A two-helix minibinder on a hemerythrin domain, one candidate at a time

The target was a hemerythrin domain-containing protein from Caulobacteraceae, and the sequence used may be one domain of a longer protein. Nobody measured binding here: the structures and the effects described were both computed by a structure prediction model.

The target chain read: MSAAELFEDARWRETPALIELVLERFHAVHRQEFPEAQRLAEAVERQHTTHEACPIGLLDLLALIADELEHHQQKEEVVLFPLMLAGGHPMISGPIQRMLMDHHDLELQLAEMIHLTQAFQAPVDACSKWRHLYKACAKLHADLSLHMKIENELLFPRFAQERAA

The binder was a 68-residue minibinder, with two helices joined by a loop. Its first helix opened with a long, arginine-rich stretch and turned greasier further along. The second carried a mix of aromatic, small and charged residues.

The starting design read: RRRRDDRRDRRRRRKRRRRRRLLKFAEKILKRMKKFIDSFGDDDDPYDKAFAKQAYPAVKEAFEKLKR

Modelled complex:
Amino acid sequence: MSAAELFEDARWRETPALIELVLERFHAVHRQEFPEAQRLAEAVERQHTTHEACPIGLLDLLALIADELEHHQQKEEVVLFPLMLAGGHPMISGPIQRMLMDHHDLELQLAEMIHLTQAFQAPVDACSKWRHLYKACAKLHADLSLHMKIENELLFPRFAQERAA
Amino acid sequence: RRRRDDRRDRRRRRKRRRRRRLLKFAEKILKRMKKFIDSFGDDDDPYDKAFAKQAYPAVKEAFEKLKR
């Protein structure tokens, strides 16, 4: 299913089903995929340290993103989403704004990932592990971008001030 | 008439299954929320802890309403 098709499917979901999609298709999937990307980055940086195109710092960046993403997802899973399932909360705009700030920070980190990987373009002499690493990073980037887009444009606006009395 | 009653029965069973799934999901969330609140240490953002503590009773109350 393309990103556009998934976004359209998400658009028509009731809030409980939309939260279920976010948890299963994105939160759980990111948790599964980050460890392999980190493993590949460690191996590529170790094996190709002197290569001009080596993505020095990519492992550290992926580890930072994974850690901050886990903290971010915990706040959504254990605070924000429960409030949404309860029908909202008069003060819900505060936590939503903090999640949007986390998303902005993640966007900056994803831009750094693009920089370090030359937009996921492995050099012509890259080994298969290096090419696999950049495919994994590209998938993480696309999934995180769609994840944030769904939350920012579809989920969070359901609880925005314009719906509140 | 009999066929209409069968369709109505199937709808009621689907609604009950969805409701039960939502209640189990809500129970899991409450358990995680309590564990999350209990796990806060000095290095954590005090706003996050304070808000989670305020959110817990609101979510618990909503869950109790679903049981009825």

The model could not place this starting design on the target with any assurance, so its contacts could not be read. It was the first incumbent, the design each candidate had to beat.

The first candidate carried M33L and F36L in helix 1 and D48E in helix 2. Together they rendered the binder less potent at binding the target, by the model's prediction. The swaps were conservative: two greasy side chains became leucine, and an acid gained length but kept its charge. Neither design had a dependable placement, so the contacts could not explain the loss. The incumbent stayed.

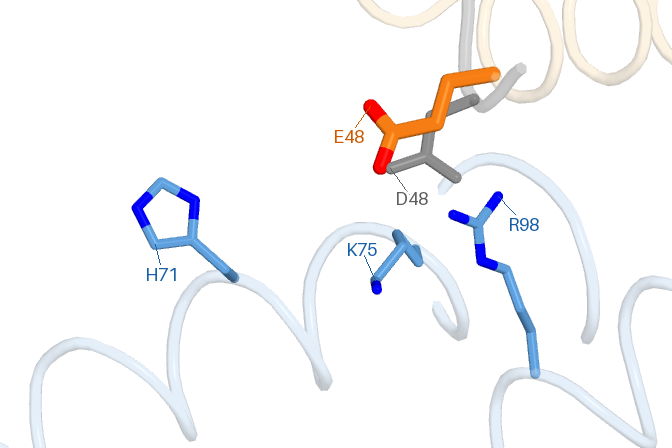
Close-up of D48E, with target residues H71, K75 and R98. In every panel, a dashed line is a polar contact in that particular model; a bond that most other predictions lack is treated as absent in the text.

Next came A62I, a single substitution in helix 2. The predicted binding call for A62I against the target was a loss. Isoleucine is much larger than alanine and just as nonpolar, but no reliable contact was seen before or after, so the cause stayed open. The incumbent was kept.

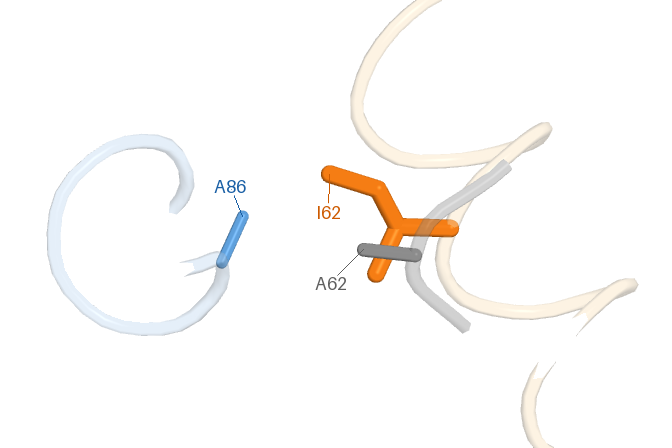
Close-up of A62I, with target residue A86.

The next candidate was A58K, also in helix 2. For binding to the target, A58K was predicted to be inconsequential. Lysine did gain a modelled contact with H89, a loop residue of the target, where alanine had shown nothing dependable. Perhaps a long, charged chain resting on H89 added little of value. The incumbent did not change.

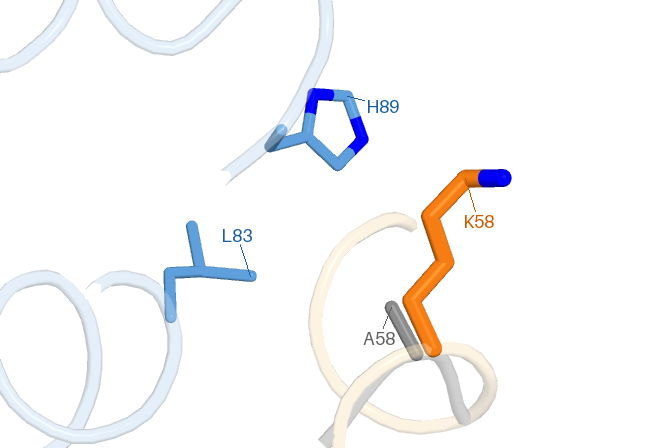
Close-up of A58K, with target residues L83 and H89.

Then came Q54E, one helical turn earlier. It rendered the binder neither more nor less potent at binding the target, as far as the model could tell. The substitution swapped a neutral amide for a negative charge at nearly the same size. No contact could be read in either version, so the tie went unexplained, and the incumbent stayed.

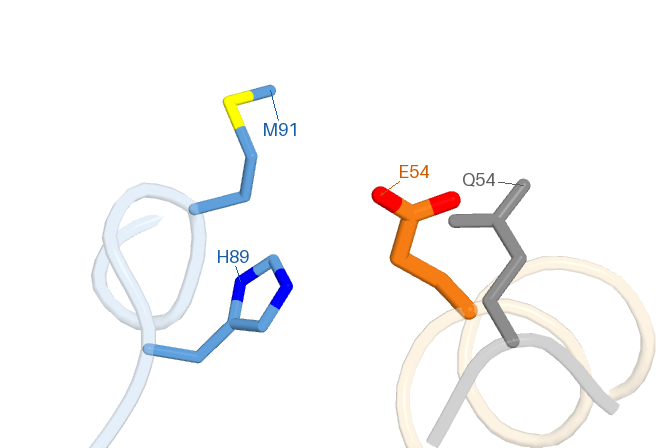
Close-up of Q54E, with target residues H89 and M91.

Back in helix 1, a candidate paired K31P with R32K. The predicted binding call for the pair against the target was a gain, and it became the new incumbent. Yet P31 made no lasting contact with the target, and K32 only grazed V78, a target helix residue. The contacts therefore did not account for the improvement, and the two substitutions were not separated. From here on, the incumbent had a placement that could be read.

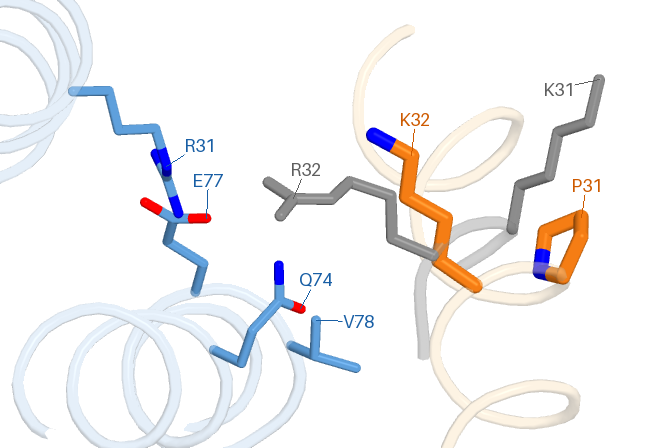
Close-up of R32K and K31P, with target residues R31, Q74, E77 and V78.

Position 62 came up again with A62T. For binding to the target, A62T was predicted to be harmful, and by a wide margin. In the incumbent, A62 rested against A86 of the target. With threonine, the model lost its assured placement, and that contact went with it. Why so small a change should cost so much, the contacts did not show. The incumbent stayed.

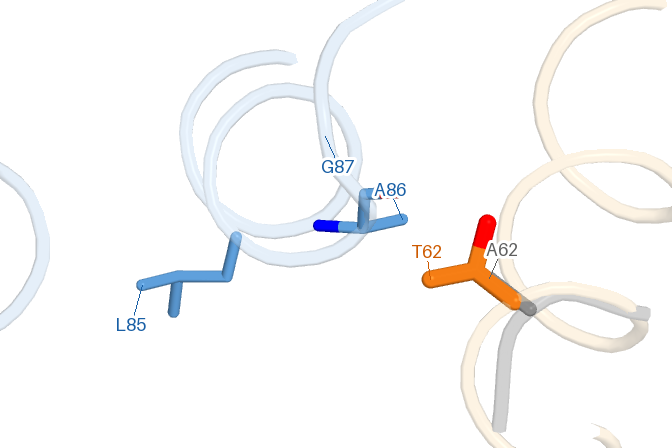
Close-up of A62T, with the variant laid onto the earlier design's pose and target residues L85, A86 and G87.

The next candidate carried three helix 2 substitutions: Y47F, A58I and V59M. Together they were predicted to render the binder less potent at binding the target. In the incumbent, Y47 lay against G94, P95 and R98, A58 lightly touched L83 and H89, and V59 nestled against P82 and L83. None of these contacts could be read with confidence afterward. Bulkier side chains at 58 and 59 may have crowded the surface, but the trio did not show which change mattered. The incumbent held.

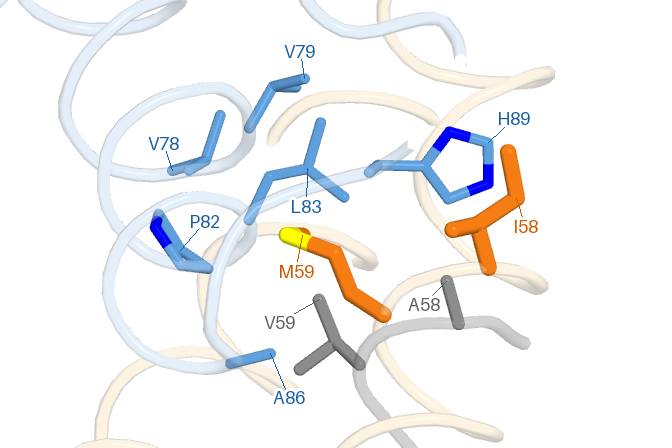
Close-up of V59M and A58I, with target residues V78, V79, P82, L83, A86 and H89.

Another trio followed: I29Q in helix 1, with Y47E and A58K in helix 2. The predicted binding call for the three against the target was a loss. I29 had been pressed against P82, and Y47 against G94, P95 and R98; no dependable placement remained. A plausible reason is that glutamine, being polar, was a poor partner for P82, though the blame could not be divided. The incumbent was retained.

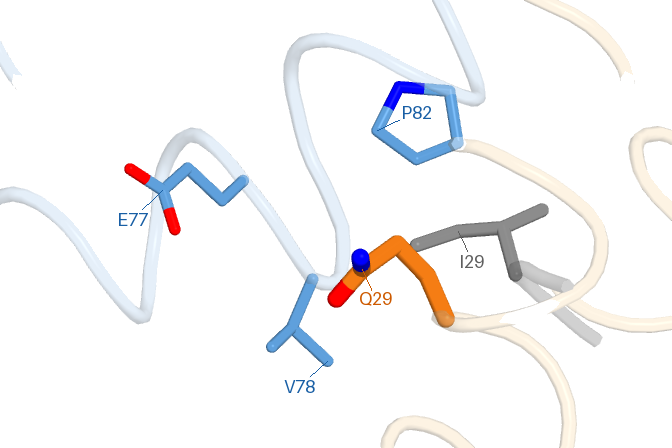
Close-up of I29Q, with target residues E77, V78 and P82.

The next candidate joined M33V, V59M and A62I. For binding to the target, this combination was predicted to be harmful. The incumbent's M33 had covered V78 and P82, its V59 had met P82 and L83, and its A62 had met A86. All three positions faced nonpolar target residues, and all three replacements were nonpolar, so the trouble may have been size rather than polarity. The incumbent stayed.

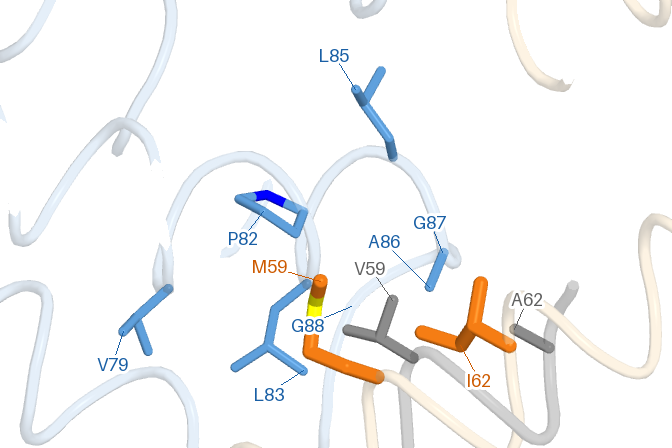
Close-up of V59M and A62I, with the variant laid onto the earlier design's pose and target residues V79, P82, L83, L85, A86, G87 and G88.

V59M was then tried alone. It was predicted to render the binder less potent at binding the target. Here the effect belonged to one residue: compact valine had sat against P82 and L83, and with methionine the assured placement was gone. The longer side chain probably fitted that spot less well. The incumbent stayed.

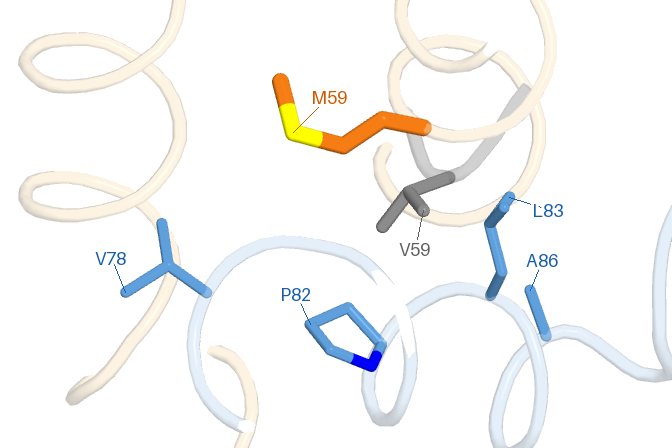
Close-up of V59M, with the variant laid onto the earlier design's pose and target residues V78, P82, L83 and A86.

Next was F51N, near the middle of helix 2. The predicted binding call for F51N against the target was a gain, and a large one. F51 had lain across V79, L83 and P95; N51 sat against G94 and P95 instead. Elsewhere, I29 gained contact with V78, D48 with K75, and Q54 with M91. A smaller, polar residue may have let the neighboring side chains settle closer. This became the new incumbent.

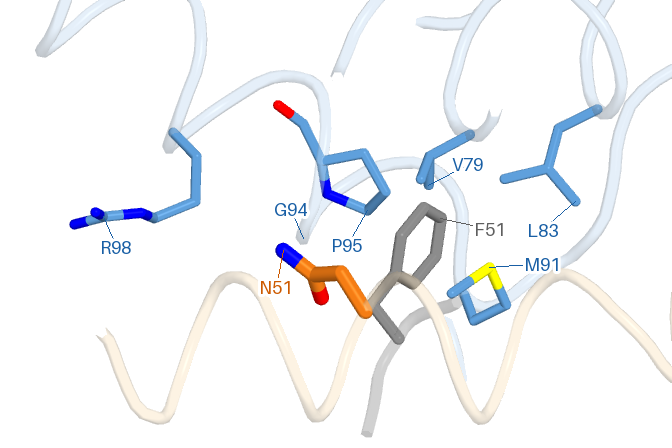
Close-up of F51N, with target residues V79, L83, M91, G94, P95 and R98.

A candidate with I29Q and N51F followed. For binding to the target, the pair was predicted to be strongly harmful. I29 had been touching V78 and P82, and N51 had been touching G94 and P95; the placement was no longer dependable. N51F simply undid the previous substitution, so a large loss was expected from it alone, and any share due to I29Q stayed hidden. The incumbent stayed.

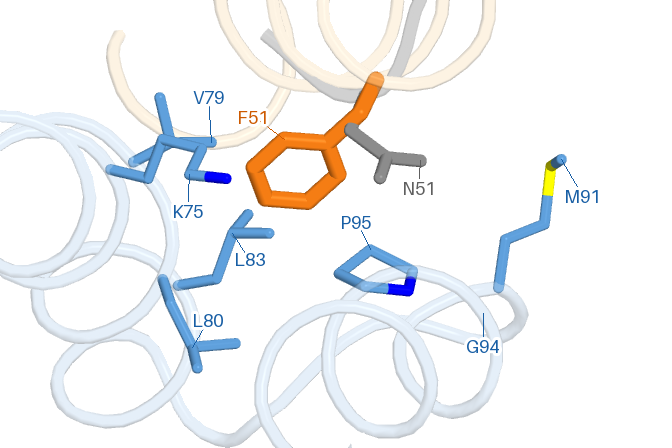
Close-up of N51F, with target residues K75, V79, L80, L83, M91, G94 and P95.

Another candidate combined R2P, D48L and N51F. Together they were predicted to render the binder far less potent at binding the target. R2 had made no lasting contact, but D48 had formed salt bridges with the target's K75 and R98. Leucine carries no charge and could not replace them, which probably added to the cost of restoring phenylalanine at 51. The incumbent was kept.

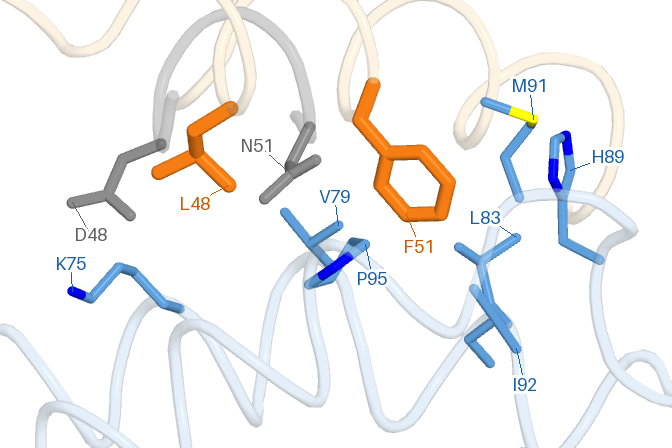
Close-up of N51F and D48L, with target residues K75, V79, L83, H89, M91, I92 and P95.

The same two helix 2 positions returned as D48N and N51L. The predicted binding call for this pair against the target was a heavy loss. Asparagine nearly matches aspartate in size but lacks its negative charge, so the salt bridges to K75 and R98 could not form. Meanwhile, leucine put a greasy side chain where N51 had met G94 and P95. Either could have hurt. The incumbent stayed.

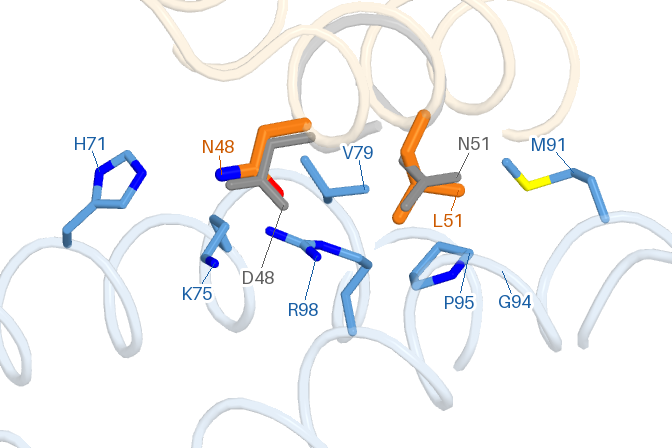
Close-up of N51L and D48N, with the variant laid onto the earlier design's pose and target residues H71, K75, V79, M91, G94, P95 and R98.

Then came A26L in helix 1, with A62Y and K67E in helix 2. For binding to the target, the three together were predicted to be beneficial, and they were carried forward as the new incumbent. Positions 26 and 67 made no lasting target contact before or after. At 62, alanine's light touch on A86 became a fuller contact under tyrosine, perhaps because the aromatic ring offered more surface. That made A62Y a candidate for the credit, not its proven source.

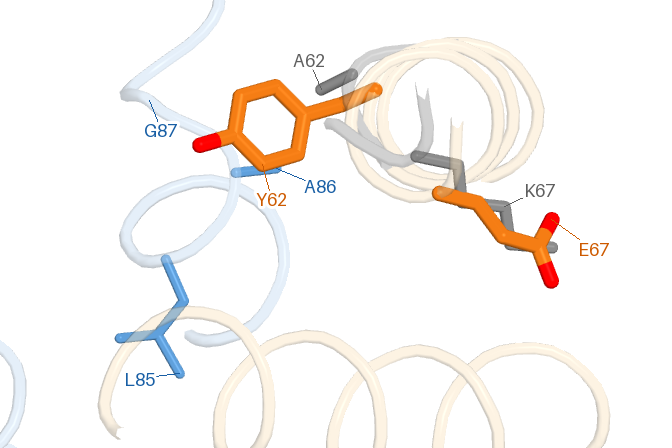
Close-up of A62Y and K67E, with target residues L85, A86 and G87.

The next candidate carried R18L, A58K and R68Q. Together they were predicted to render the binder far less potent at binding the target. The whole pose moved. L18 now met the target's A17 and E20, and the binder's R21 paired with E20 and reached E24. In exchange, I29 lost P82, F36 lost H71 and K75, and K58 merely brushed A86, G88 and H89, where A58 had sat snugly on H89. The new contacts evidently did not make up for the old ones, though no single substitution could be blamed. The incumbent stayed.

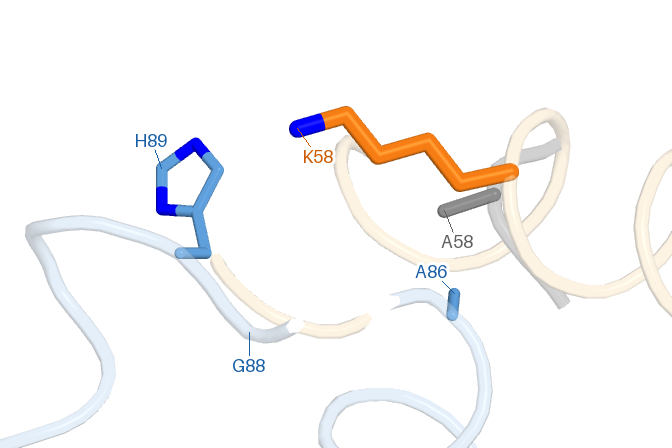
Close-up of A58K, with the old binder laid onto the new pose and target residues A86, G88 and H89.

That left the candidate with A26L, A62Y and K67E as the overall best, still carrying K31P, R32K and F51N. It was predicted to bind far better than the starting design, and its modelled placement was confident.

The final design read: RRRRDDRRDRRRRRKRRRRRRLLKFLEKILPKMKKFIDSFGDDDDPYDKANAKQAYPAVKEYFEKLER

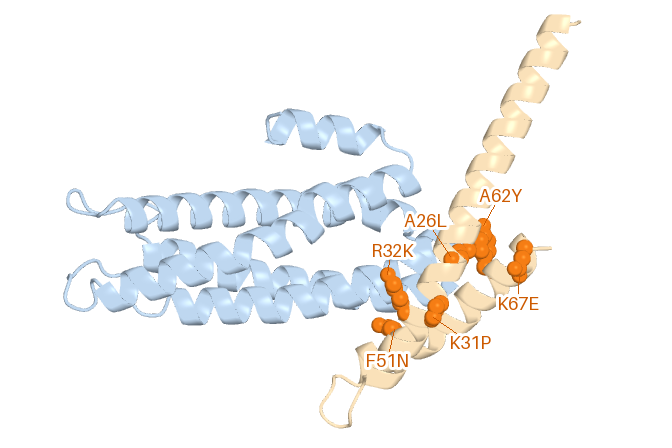
The whole final complex, with the target in pale blue, the binder in pale orange, and the side chains that differ from the start as orange spheres.

What does this target seem to want? The predictions favor a greasy stripe along helix 1: L22, F25, I29, M33 and F36, lying over L85, P82, V78 and V79, with F36 also reaching H71 and K75. Polar glutamine at 29 appeared only in losing combinations, as did the trimmed or reshaped side chains at 33 and 36, so keeping the originals is the safer reading, not a proven rule.

Near the target's positive K75 and R98, they favor acids: D48 bridged both and D45 bridged R98. Uncharged replacements at 48 fell in heavily losing pairs and trios, while D48E was never tested alone. Y47 also met R98, and its replacements lost only in company.

On helix 2, the clearest lessons are N51 beside G94 and P95, where phenylalanine was far worse, and compact V59 against P82 and L83, where methionine alone did harm. A small residue at 58 suits H89; lysine there was neutral at the start and later appeared only in losing groups. At 62, threonine and isoleucine each lost alone, while tyrosine against A86 came with a gain it shared with two other substitutions. Q54 touched M91, but its one replacement was tried before any pose could be read, so that position remains open.